Changes to a minibinder against a Capnocytophaga DUF721 protein

The target is a DUF721 domain-containing protein from Capnocytophaga: MSSYNLRYNSETPLKDVILAIFKRYNLNYGIDKVRVKEAWVEVMGKTIVRYTVNVRLQGSRLYVTLNNASLREDLNYGKSKLVNMLNEHLQKEVVKDIIFL

The starting design is a 79-residue helical minibinder: SYIMRQLKILGKTVNKIDKIVSKGGLTKAEKEKYRKILDPIIGELIPLMMMGLRSSKPEFKAARDLADQATSIYDKLEQ

Co-folded model of the target and the binder:
């Protein structure tokens, strides 16, 4: 019987694997937070970015604060296309919805 | 098309201002003058570029490119 079977009965090896998975998940999420802000700038361009006050990712929802009500309404109307454009730029399904504030 | 015609008219103005600003040496009053010209141009281009959310026609990408050029010039004039 291999020593690996004896180690599976220990809380320490399984706990270490779970903690390593959790740490990698949190690092990837932290990277996604930075990358989505960069994607907003690249996808939307200088004009829309000029009206953008703040961009933050919380879970899979992107919260975008704009200082122009008409632009907010226009972007909200097209938000399903915006979600697709952002995720295509990211080459990963990071954003599932955009909330314009 | 009508949209492309409007973009050519606005583009001539934006390009002229771009050349003036690129030479530098503008007074505070001249900077304000050109900002006041660019602001309504950017405002006219925004609805056209937003139509690009519903259509892939090249005029809407052209409107975005021109708006971003005008915005870049405007930002230089605020410095």

Structures here are modeled, and every effect on binding is a prediction drawn from them rather than a measurement.

The binder sits on the target through its second and third helices. Helix 2 lays I46, M49, M50 and L53 across a largely nonpolar surface that includes target I48, Y51, L71, L75 and L82. Helix 3 runs alongside target residues 42–50, making hydrogen bonds through R64, A67, D68, T71 and S72. All changes are to the binder, and each variant is built from and compared with the reference, the best design so far.

1. I46L, R54M and R64E together are predicted to impair binding severely. In the reference, I46 rests against target T47 and Y51, R54 against target Y77, and R64 hydrogen-bonds to the backbone of target E42 and V43. Glutamate cannot donate those bonds, a plausible cost, but the variant has no reliable pose to confirm it.

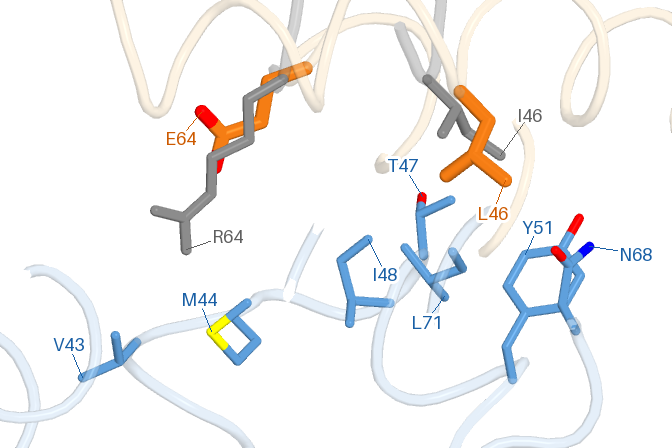
I46L and R64E near target V43, M44, T47 and Y51, with old side chains gray, new ones orange and target residues blue. These views use one predicted model apiece and draw its polar contacts as dashes; the discussion ignores those that don't recur across predictions.

2. With G52W, R54L, R64L and Y74Q, predicted affinity falls. Binder position 52 loses its backbone hydrogen bond to target K81, and the tryptophan finds no lasting partner. L54, L64 and Q74 only graze the target. Binder S56 picks up a bond to target K81, but I46 leaves target T47 and L53 leaves target L75, suggesting a looser fit overall.

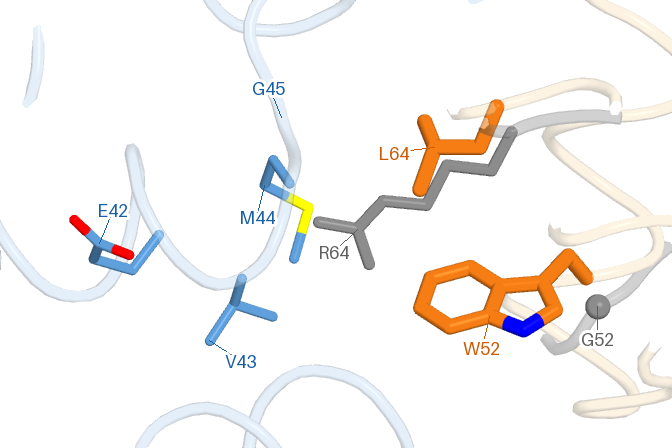
R64L and G52W, with target E42, V43, M44 and G45.

3. The variant carrying D39E, I46T and S72T ranks lower. Binder D39 has no regular target contact, whereas S72 hydrogen-bonds to target K46. Threonine at 46 offers less nonpolar surface to target T47 and Y51, which may matter, though the pose is too uncertain to tell.

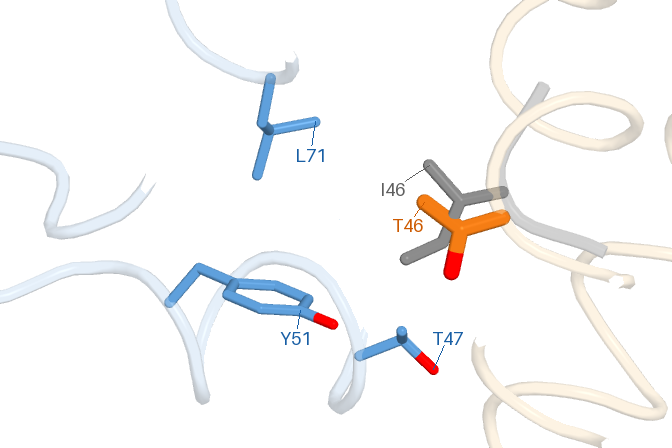
I46T beside target T47, Y51 and L71.

4. R54A, R64L, A67G and D68E are computed to be strongly unfavorable, leaving no dependable pose. In the reference, binder D68 hydrogen-bonds to the backbone of target K46 and T47, as an aspartate does when capping the start of a helix. Glutamate may be too long for that geometry, and glycine at 67 removes a methyl group lying against target T47.

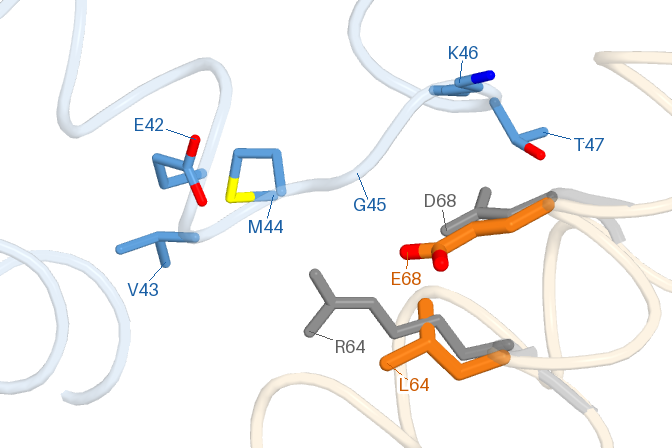
D68E and R64L overlaid on the reference pose, near target residues E42 through T47.

5. Predicted binding is greatly reduced by I46L, L53Y, S55W and R64F. Binder L53 normally nestles against target L75 and L82, while S55 just brushes target K81. Aromatic rings could crowd this region, and phenylalanine cannot make the hydrogen bonds of R64. With placement uncertain, the causes cannot be separated.

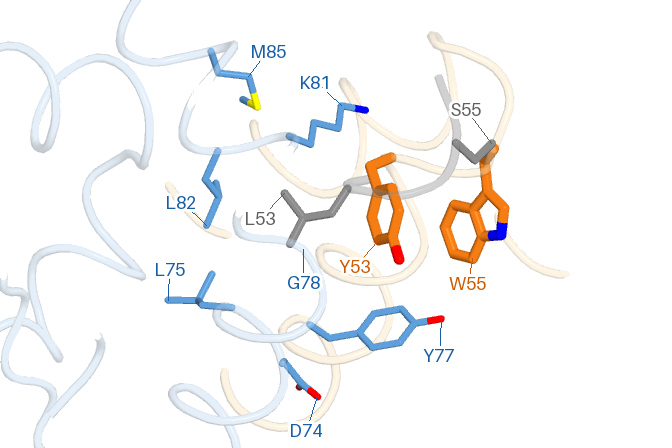
L53Y and S55W overlaid on the reference pose, near target L75, G78, K81 and L82.

6. Combining R64D, S72F and D75A makes predicted affinity fall sharply. The binder gives up the side chains that bond to the target E42 and V43 backbone and to target K46, plus an acid near target R50. Aspartate at 64 would also face carbonyl oxygens, probably a poor match, although no pose is well supported.

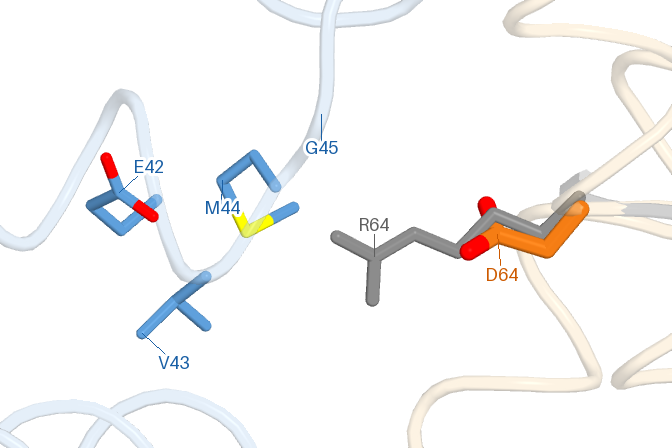
R64D overlaid on the reference pose, beside target E42, V43 and M44.

7. R54M, A67G and D68G rank far lower, and the model cannot place the binder reliably. Removing the side chains at 67 and 68 strips away much of the reference's hold on target G45, K46 and T47. Adjacent glycines may also destabilize helix 3.

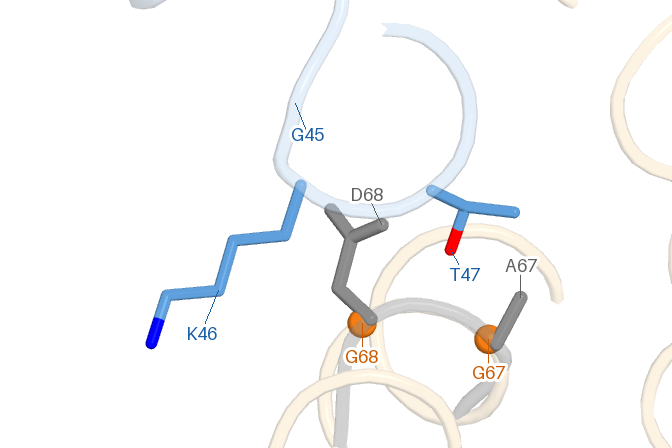
D68G and A67G overlaid on the reference pose, beside target G45, K46 and T47.

8. The pair L53N and A67L is predicted to impair binding greatly. Asparagine would bring a polar amide to target L75 and L82, and leucine would add bulk where the binder's backbone comes close enough to bond with target T47. Either could explain the lack of a convincing pose.

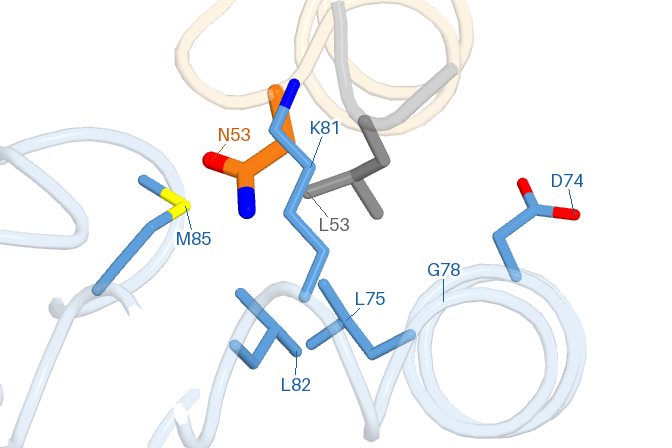
L53N overlaid on the reference pose, near target L75, G78 and L82.

9. Y2I with R64I raises predicted affinity, and this variant becomes the reference. Binder position 2 stays clear of the target. I64 keeps contact with target M44 but cannot make arginine's hydrogen bonds. Elsewhere, binder L53 trades target L75 for G78, M50 leaves target I48, the backbone bond to target K81 passes from G52 to R54, and K57 reaches target M85. The gain may reflect this reseating more than either side chain.

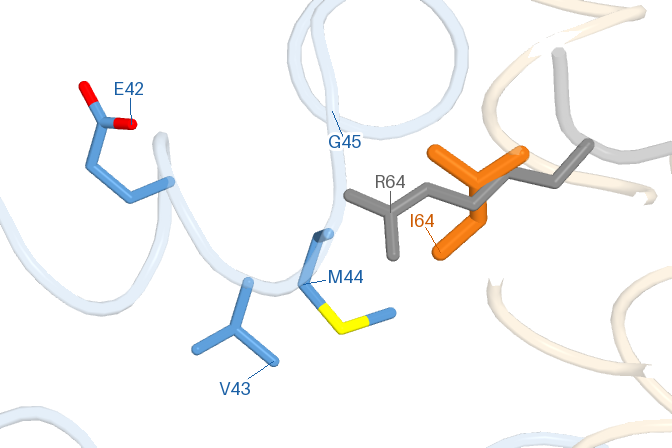
R64I beside target E42, V43, M44 and G45.

10. R35M and M49Q reduce predicted binding markedly. Binder position 35 is outside the interface. M49 lies against target T47 and I48, where the more polar glutamine makes only glancing contact. Binder L53 gains a backbone bond to target K81, but A67 loses hold of target T47 and D68 loses its bond to that residue's backbone.

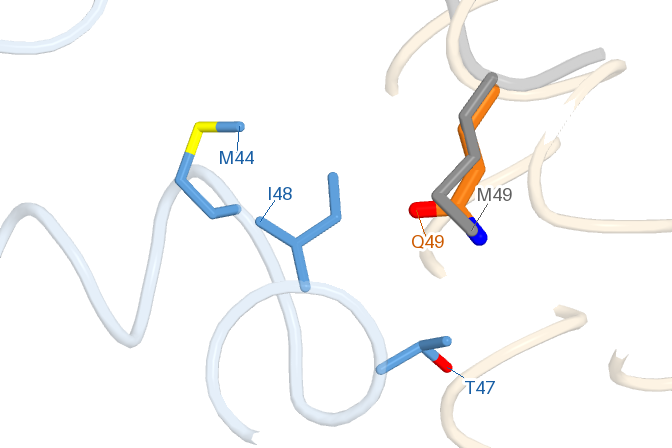
M49Q near target M44, T47 and I48.

11. The set I46S, M50L, I64L and D75Y is computed to be highly unfavorable. Serine shrinks the side chain facing target T47 and Y51, leucine may not match the reach of M50 toward target L71, D74 and L75, and tyrosine cannot keep the salt bridge that D75 now makes with target R50. No trustworthy pose shows which matters most.

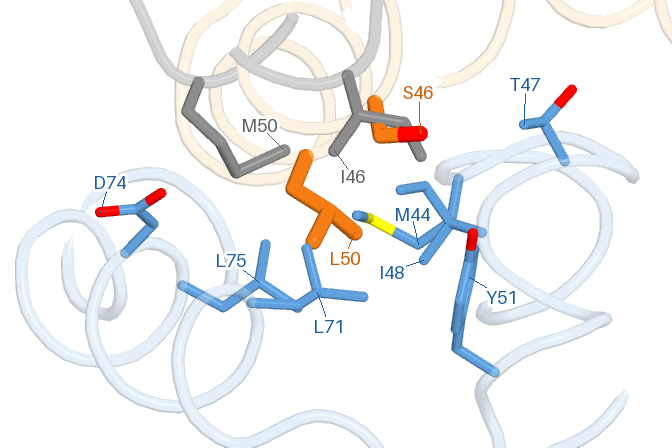
M50L and I46S overlaid on the reference pose, near target T47, Y51, L71 and L75.

12. With Q6E and M49Q, predicted affinity drops steeply. Binder position 6 makes no sustained target contact, and the interface shifts as in variant 10, with A67 and D68 losing bonds to target T47. The same result with a different remote partner points to M49Q, and suggests that methionine helps seat helix 3.

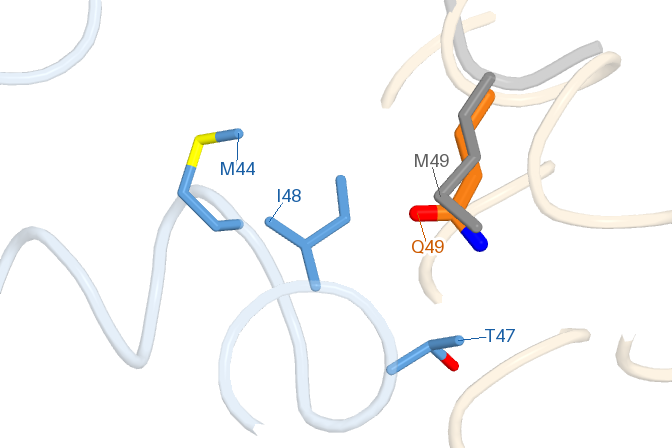
M49Q with target M44, T47 and I48.

13. N15D plus I64R ranks lower. Binder position 15 is away from the target. R64 regains its bonds to the target E42 and V43 backbone, and binder M50 and G52 recover their original contacts. However, binder R54 loses its bond to target K81, and K57 loses both target M85 and a salt bridge to target E88, which may outweigh the gains.

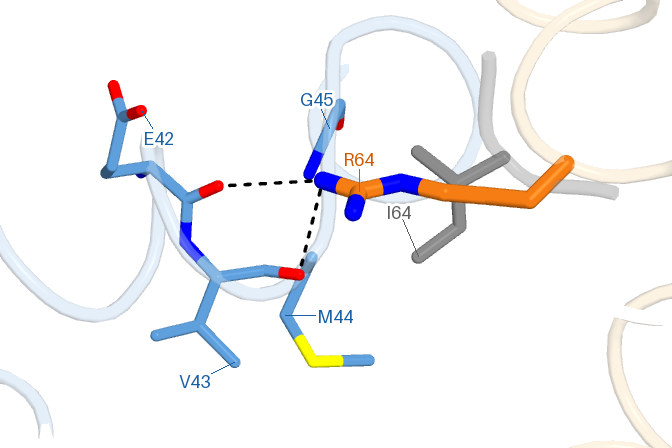
I64R beside target E42, V43, M44 and G45.

14. I42L, L53I, A67L and D75E are predicted to impair binding heavily, and the pose is unresolved. Binder I42 only skims target T47, but L53 fits against target G78, L82 and M85, where isoleucine's different branching may sit badly. Leucine at 67 again risks crowding target T47, and glutamate lengthens the acid paired with target R50.

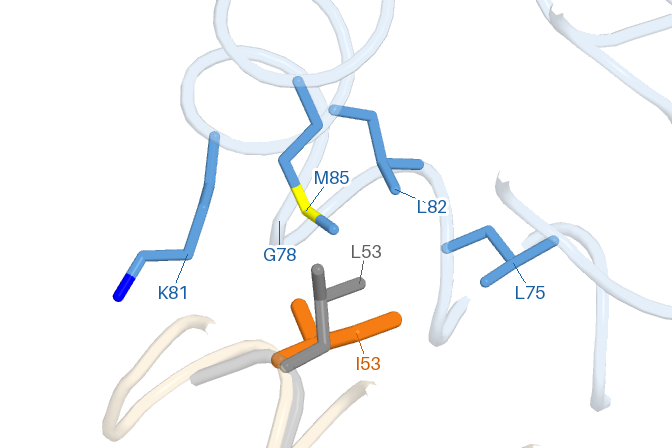
L53I among target L75, G78, K81, L82 and M85.

15. D18E, I64R and Q69R improve predicted binding, giving a new reference. R64 bonds to the target E42 and V43 backbone while also lying along target M44 and G45. Binder L53 adds contact with target K81, and M49 leaves target T47. Neither E18 nor R69 engages the target. Since I64R also appears in variant 13, arginine alone does not explain the gain; its fuller packing here may help.

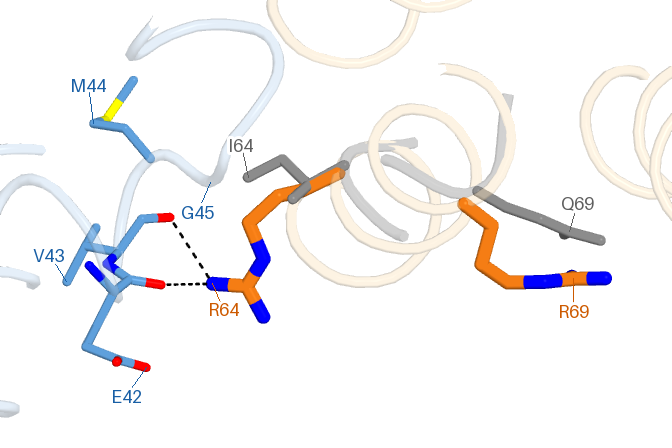
I64R and Q69R, with target E42, V43, M44 and G45.

16. Predicted affinity rises with E32K, P47K, M51K and R54L, and all are carried forward. L54 takes over arginine's contact with target Y77, and binder I46 gains target I48. None of the new lysines holds the target, though replacing a proline may steady helix 2. R54L is also in lower-ranking variant 2, so it cannot be credited alone.

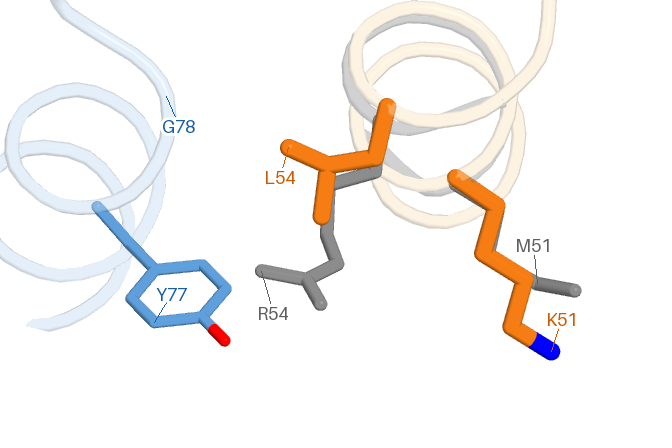
R54L and M51K, with target Y77 and G78.

17. M50L, R64E, Y74V and E78D rank far lower, with no credible pose. Binder Y74 and E78 have little or no target contact. The likelier costs are altered packing against target L71 and L75 and the loss of the R64 hydrogen bonds, but neither is isolated.

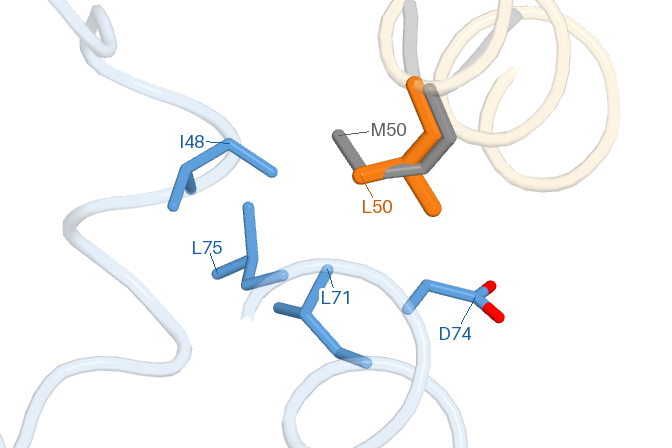
M50L overlaid on the reference pose, near target I48, L71, D74 and L75.

Variant 16 is the best design overall, with a confidently modeled interface and predicted binding far better than the start. It carries Y2I, D18E, E32K, P47K, M51K, R54L and Q69R, with position 64 back to arginine.

Final sequence: SIIMRQLKILGKTVNKIEKIVSKGGLTKAEKKKYRKILDPIIGELIKLMMKGLLSSKPEFKAARDLADRATSIYDKLEQ

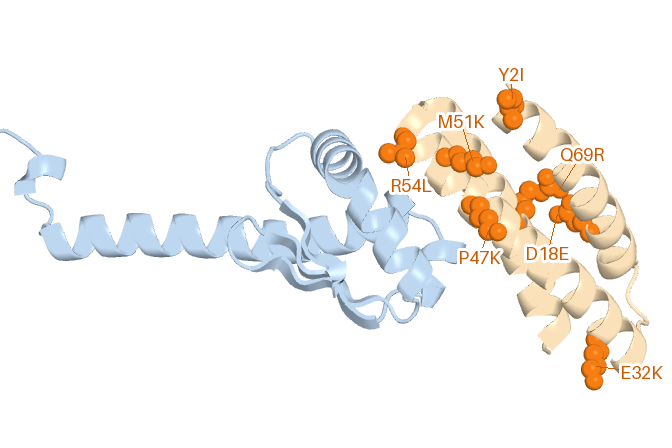
The final complex, with the target pale blue, the binder pale orange and side chains that differ from the start as orange spheres.

The predictions favor a nonpolar face on binder helix 2: I46 against target T47, I48 and Y51, M49 against target I48, M50 against target L71 and L75, and L53 against target G78, K81 and L82. Leucine or arginine at 54 can meet target Y77. On helix 3, binder F60 covers target V43, M44 and M85, and K57 pairs with target E88.

Around target K46 and T47, they favor a small residue at binder 67, aspartate at 68, and hydroxyl groups at 71 and 72, with D75 bridging to target K46 and R50. Position 64 accepts arginine, which bonds to the target backbone, or isoleucine, which contacts target M44.

The clearest change to avoid is glutamine at binder 49. Acids at 64, polar residues at 46 or 53, leucine at 50, glycine or leucine at 67, and replacements for D68 also accompany lower predicted affinity, though always alongside other changes.